# Fitting a minibinder to aromatic rings and acidic side chains

How do you cover exposed aromatic rings while satisfying the acidic and polar groups between them? That is the problem posed by a patch of strands and loops on a coil containing protein from unclassified Caudoviricetes.

Target sequence, possibly one domain of the protein: MKTSHKELLKQLSKDSHDYFEVTEGKHPELVEELNNLIQGEYVQLTINKRCYLVQQDTYDFVGYQTVTFTNLSTTKNLNLSDL

Starting 94-residue minibinder: NRLAEVFRYLALRKVVRARRHGVRDEEAFFAGLRRDRDVWLRVFRERYSPEEYERMRRIIDRELEEARELWRNPESYSPEFIEYLANNGSFSPQ

A model of the two together, with the target as the first chain:
Amino acid sequence: MKTSHKELLKQLSKDSHDYFEVTEGKHPELVEELNNLIQGEYVQLTINKRCYLVQQDTYDFVGYQTVTFTNLSTTKNLNLSDL
Amino acid sequence: NRLAEVFRYLALRKVVRARRHGVRDEEAFFAGLRRDRDVWLRVFRERYSPEEYERMRRIIDRELEEARELWRNPESYSPEFIEYLANNGSFSPQ
């Protein structure tokens, strides 16, 4: 992966720890690199010591592809809303 | 749980965006969201205890029900919330 693309992903992860996106409209070359990395439904990628679920957008209704990064950092705390 | 909040945001946002782009086939759309759920549940099974997994599964399924409610009755939600969902960007818990 291109060094400038790695630095971009690090910055996006720093700006939003839980979730961020990369779009074909803004970063077509990075989306192509990510598509080659994702050879199935998803990949797990560590960025800034956080594990991200990396997925292609499965809906083709916006006219461009999006790759989503969802932080898998787990907490084992009970959720009050589940009680 | 932040993962459940992220899934909820993504599901509701996909509903808003799909509806704005003229998607009408509710069942085809929700078949796609269920495939998204199945990926997340597979990852959760690897990372959580069985008890925590079942709790997360129930939350995720409830969030899909909420997404279907938004699909069917968007007017019952505030316009400000709908616009928040429609915008691009990073998730910011409220």

All structures, and all verdicts on whether binding rises, falls or holds, are computed rather than measured. Mutations are always in the binder, and each mutant is built from and compared with the current lead, initially the starting design.

## The binder's ends and the target's L72 loop

The first mutant changes Y to R at position 48, which has no steady target contact, and F to L at position 91, which rests on target Y19 and makes a backbone hydrogen bond to target S16. The modelled interaction gets weaker. R48 hydrogen-bonds to target T75 and L91 still meets Y19, but the S16 bond disappears and binder L3 leaves target L72. Those losses may outweigh the gain.

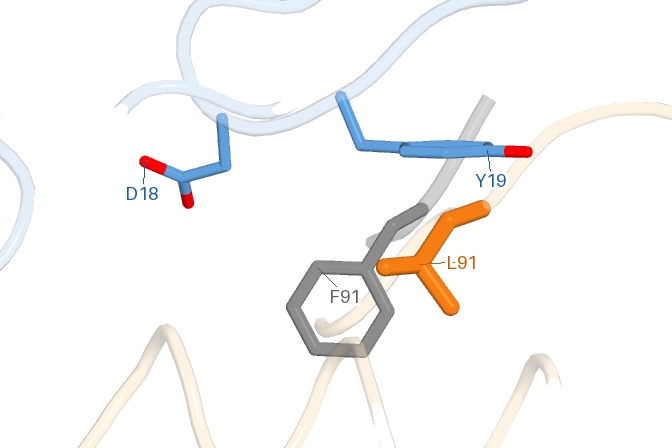
F to L at position 91 beside target D18 and Y19, with the old side chain gray, the new one orange and target residues blue. Here and below, any dashes link polar atoms that lie close in one sampled model; some don't hold up in repeat predictions, and the text doesn't count them.

Next come L to S at position 3, G to Q at position 32 and L to W at position 33. L3 touches target L72, while the other two backbones hydrogen-bond to target Y59. The modelled interaction becomes far weaker. No reliable bound arrangement emerges, leaving the cause open.

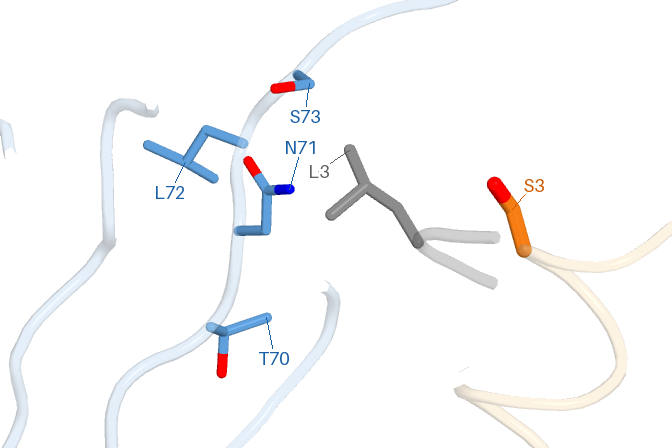
L to S at position 3, laid onto the earlier design's pose, near target T70, N71 and L72.

Another mutant combines L to F at position 3, A to E at position 18 and R to K at position 55. L3 touches target L72, A18 touches target F61, and R55 has no steady partner. The result is a weaker modelled interaction, with a placement too uncertain to interpret.

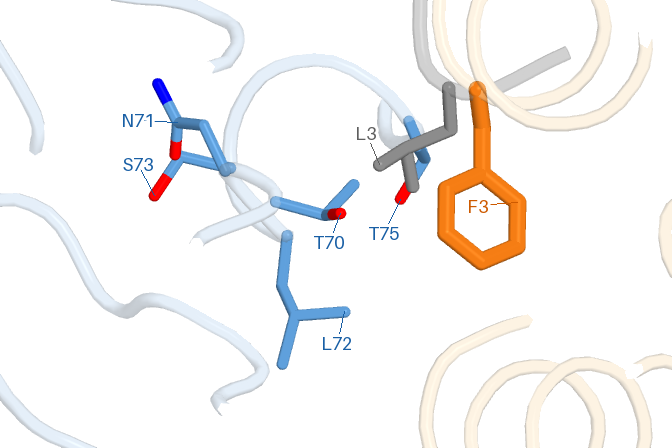
L to F at position 3, near target N71, L72 and S73.

Changing R to H at position 2 replaces a salt bridge partner of target D18. The modelled interaction stays about the same. H2 lies against target D18 and T74, suggesting that the bridge is dispensable here. The current lead keeps arginine.

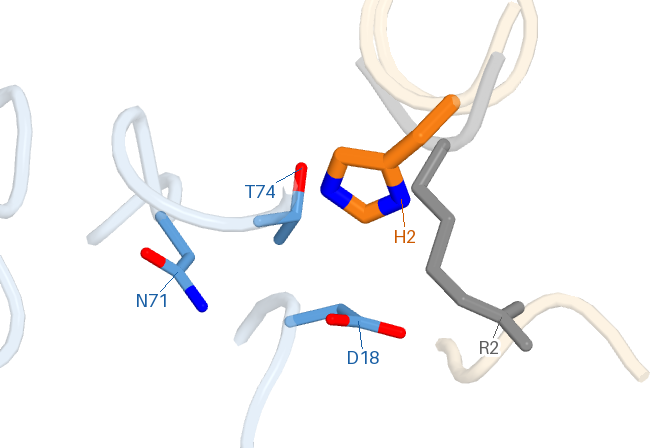
R to H at position 2, with target D18, N71 and T74.

## Two helices across the target's tyrosines

Three mutations arrive together: V to I at position 6, G to K at position 32 and I to L at position 82. V6 touches target Y19 and T70, G32's backbone bonds to target Y59, and I82 has no steady contact. The modelled interaction gets stronger, and all three carry forward. I6 meets target D18 and T70, K32 leans on Y59, and L82 remains unengaged. The larger side chains at 6 and 32 plausibly fill the interface better.

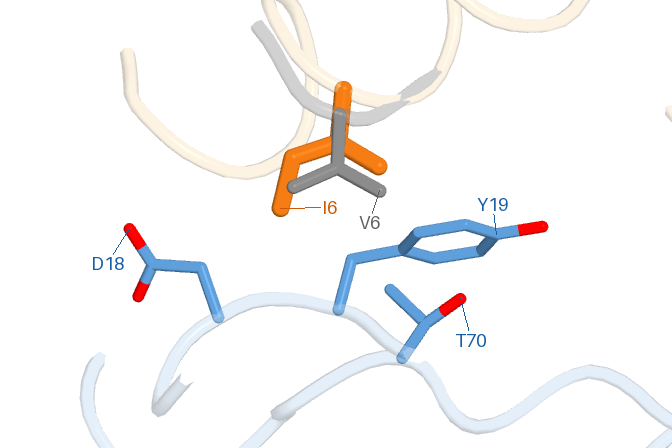
V to I at position 6, with target D18, Y19 and T70.

The next pair is K to R at position 14, currently against target Y59, and V to I at position 39, against target E41 and Y42. This strengthens the modelled interaction and becomes the current lead. Both residues keep their partners, so added size with similar chemistry may improve the fit, though neither can be credited alone.

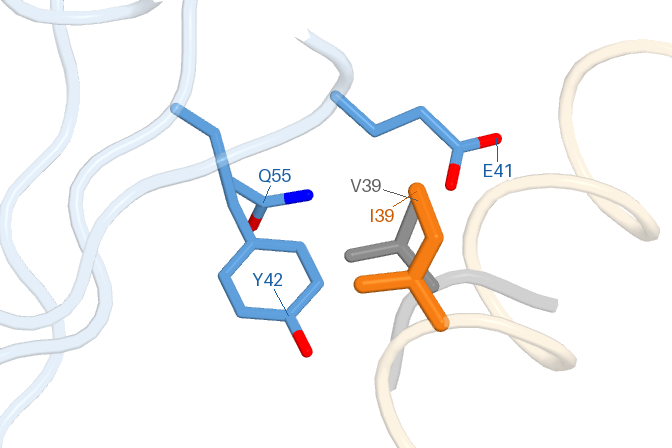
V to I at position 39, beside target E41 and Y42.

Then come R to L at position 14, V to M at position 43 and G to N at position 89. R14 touches target Y59, V43 touches target Y42 and L72, and G89 grazes target Y19 and E21. The modelled interaction weakens. M43 meets target Y42 and L53, and N89 pairs backbones with E21, but L14 only brushes target D57 and F61. Losing arginine's contact may outweigh the additions.

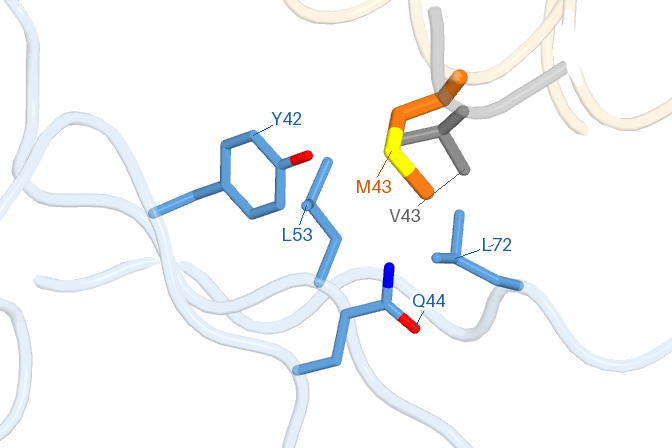
V to M at position 43, among target Y42, L53 and L72.

A further mutant puts R to Y at position 14, which lies on target Y59, with R to N at position 35, which skims target E41. A far weaker modelled interaction follows. Y14 touches target D57 and Y59, N35 has no steady partner, and binder R13 loses its hydrogen bond to target Y19. Removing two positive charges near acidic groups is a likely cost.

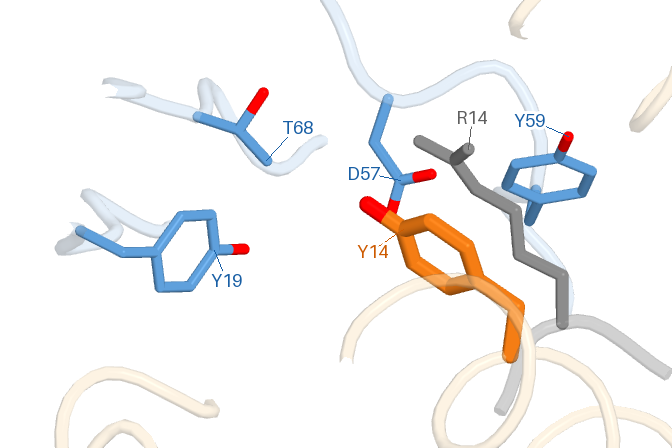
R to Y at position 14, near target D57 and Y59.

## Around the target's Y59 and F61 loop

A18 sits against target F61, while L33 holds target Y59 through packing and a backbone hydrogen bond. With A to K at position 18 and L to I at position 33, the modelled interaction gets weaker. I33 preserves both contacts, but K18 turns to Y59, bonding to its backbone, and binder V23 also leaves F61. Uncovering that ring may be the penalty.

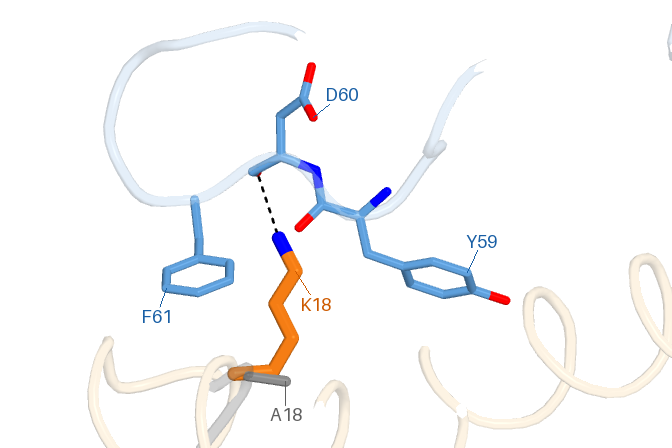
A to K at position 18, beside target Y59, D60 and F61.

The next mutant carries R to Y at position 13, A to W at position 18 and F to V at position 29. R13 hydrogen-bonds to target Y19 and forms a salt bridge with target E21; A18 and F29 touch target F61 and Y59, respectively. The modelled interaction weakens sharply. W18 reaches both Y59 and F61, but Y13 hardly meets E21, V29 disengages, and binder R2, R14 and H21 lose contacts. Lost charge pairing and redistributed bulk could both contribute.

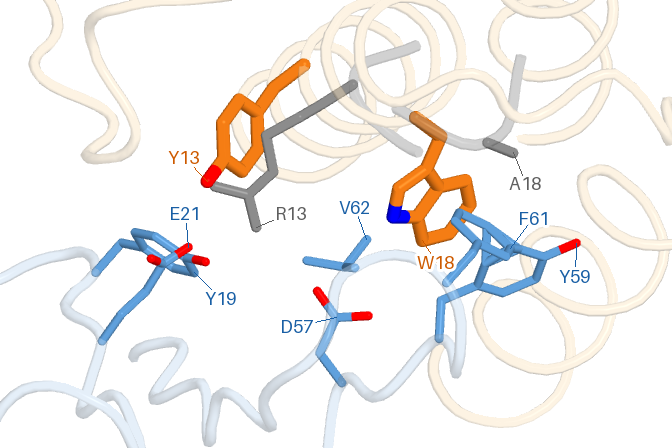
A to W at position 18 and R to Y at position 13, with target E21, Y59 and F61.

## The edge by target E41 and L72

Here the mutations are L to I at position 3, R to M at position 42 and E to R at position 46. L3 touches target L72, R42 pairs with target E41, and E46 grazes target Q44. The modelled interaction comes out far weaker. I3 shifts to target T75, M42 rests on target Y42, and R46 finds no steady partner. The missing E41 salt bridge is one plausible cause.

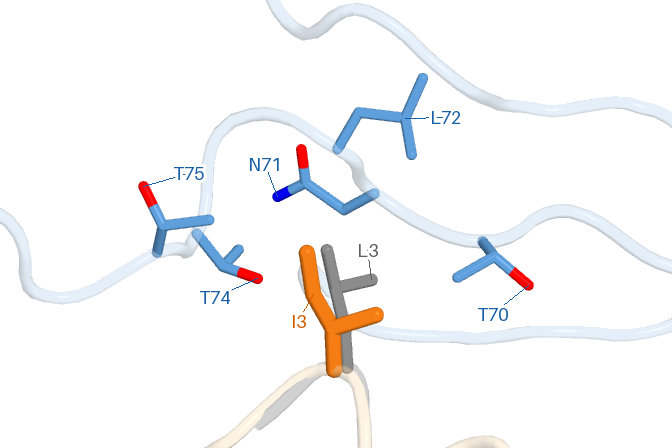
L to I at position 3, near target L72 and T75.

Combining L to Q at position 3 with F to L at position 91 alters residues that touch target L72 and Y19, respectively. The modelled interaction is essentially unchanged, and the current lead stays. Q3 hydrogen-bonds to the backbone of target N71, perhaps offsetting lost packing, while L91 still covers Y19.

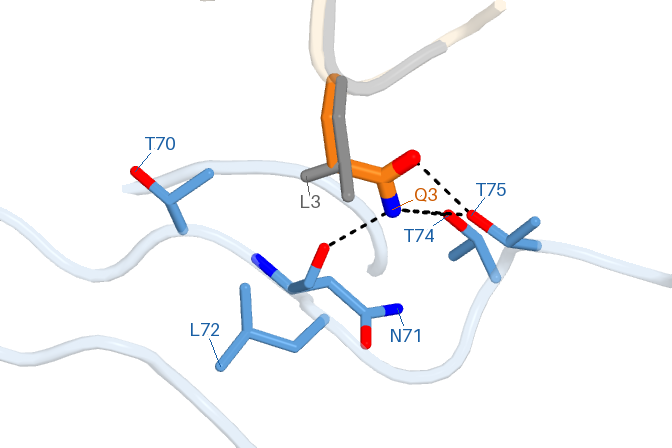
L to Q at position 3, beside target N71 and L72.

## The center, from target Q55 to Y59

One mutant joins R to G at position 13, K to E at position 32 and D to E at position 36. R13 engages target Y19 and E21, while K32 and D36 both touch and hydrogen-bond to target Y59. The modelled interaction gets much weaker. The binder cannot be placed reliably, though its more negative charge may suit this acidic site poorly.

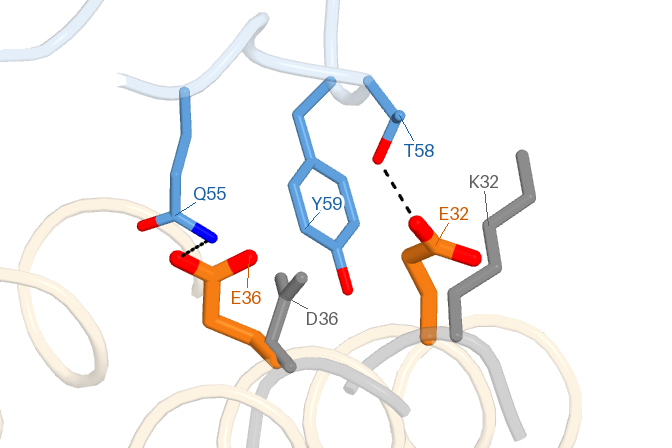
K to E at position 32 and D to E at position 36, near target Q55, T58 and Y59.

Another pairs D to M at position 36, which bonds to target Y59, with I to H at position 39, which touches target E41 and Y42. This greatly weakens the modelled interaction. H39 retains its neighbors, but M36 leaves Y59 and only brushes target Q55. Position 36 may need a polar group, or histidine may fit poorly.

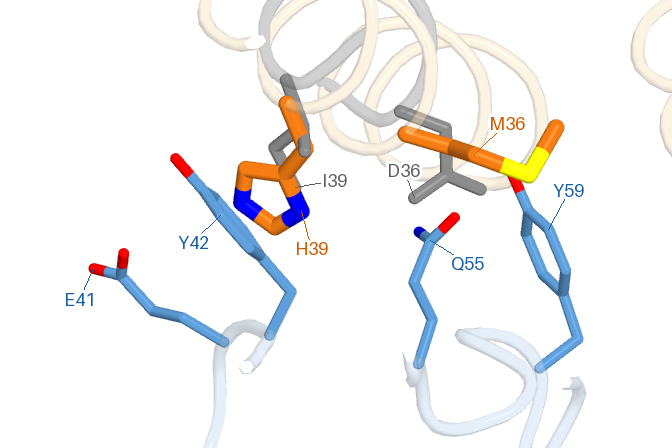
I to H at position 39 and D to M at position 36, with target E41, Y42, Q55 and Y59.

On its own, D to N at position 36 changes that same Y59 partner from an acid to an amide. The modelled interaction becomes far stronger, making this the current lead. N36 still rests on target Y59 but hydrogen-bonds to target Q55. Elsewhere, binder R2 gains target N71 and binder Y9 gains target Y19, while binder R13, F29 and L33 each lose a contact. Asparagine probably helps by keeping aspartate's size, shedding its charge and adding a hydrogen bond donor.

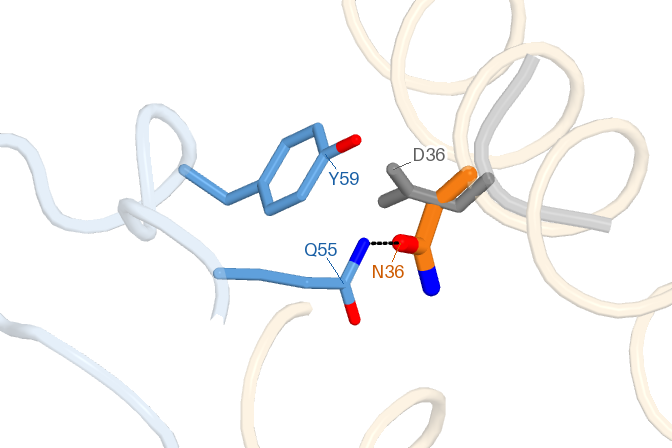
D to N at position 36, beside target Q55 and Y59.

Binder R14 now forms a salt bridge with target D57 besides touching target Y59. After R to I at position 14, the modelled interaction is far weaker. I14 contacts target Y59 and F61, but the bridge is gone, and binder R2 and I6 lose contacts too. Hydrophobic packing apparently cannot replace arginine's charge and reach.

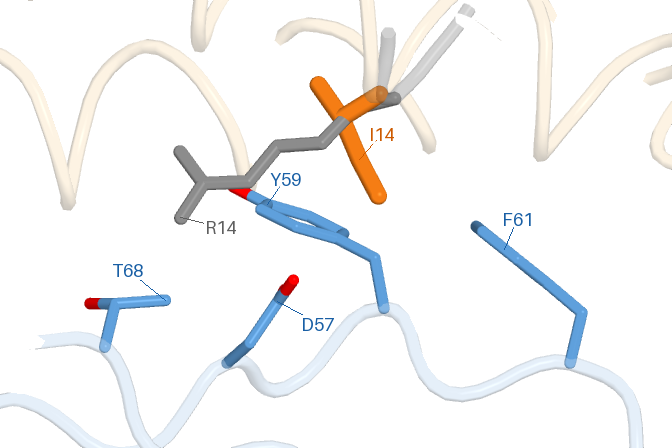
R to I at position 14, among target D57, Y59 and F61.

R to F at position 14 replaces the same arginine, alongside R to M at position 47 and S to A at position 90. R47 touches target L72 and bonds to its backbone; S90 skims target S16, Y19 and F20. The modelled interaction gets weaker. F14 lies against target D57, Y59 and T68, M47 scarcely reaches L72, and A90 remains peripheral. Losing both arginines' polar contacts is a likely explanation.

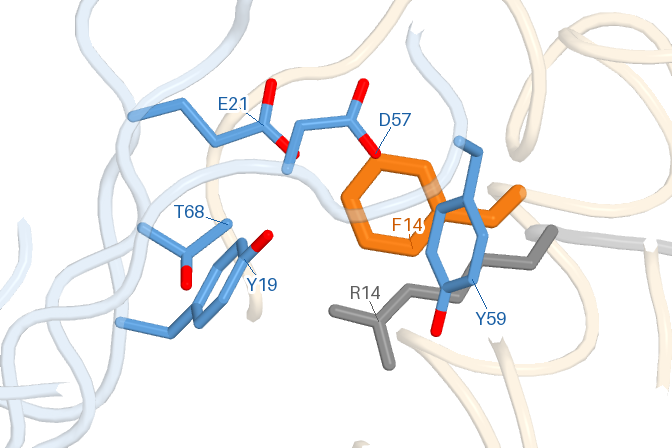
R to F at position 14, near target D57, Y59 and T68.

## The interface as a whole

The best design carries I6, R14, K32, N36, I39 and L82. Its modelled interaction is far stronger than the starting design's, and its interface is confidently predicted.

Final sequence: NRLAEIFRYLALRRVVRARRHGVRDEEAFFAKLRRNRDIWLRVFRERYSPEEYERMRRIIDRELEEARELWRNPESYSPEFLEYLANNGSFSPQ

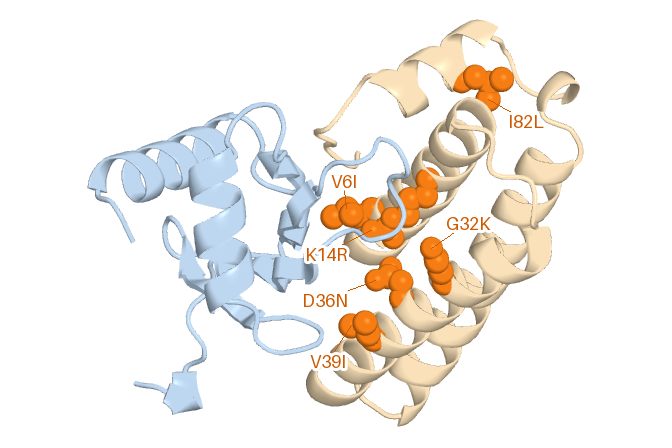
The final complex, with the target pale blue, the binder pale orange and side chains that differ from the start as orange spheres.

The predictions favor positive side chains facing the target's acids. The clearest case is binder R14 at target D57, accompanied by binder R13, R17 and R42 at target E21, D60 and E41. At position 36, they favor a small, neutral amide that can bond to target Q55 while resting on target Y59.

Hydrophobic packing surrounds these polar contacts. Binder I6, Y9 and L10 cover target Y19; binder A18, V23 and F29 cover target F61; and binder I39, W40 and V43 span target Y42, L53, T70 and L72. Positions 2, 3 and 91 tolerate some substitutions.

The predictions argue against an acid at position 36 or an uncharged replacement at 14. Less certainly, because those mutations came in groups, they also discourage enlarging A18 or removing the arginines at 13, 42 and 47.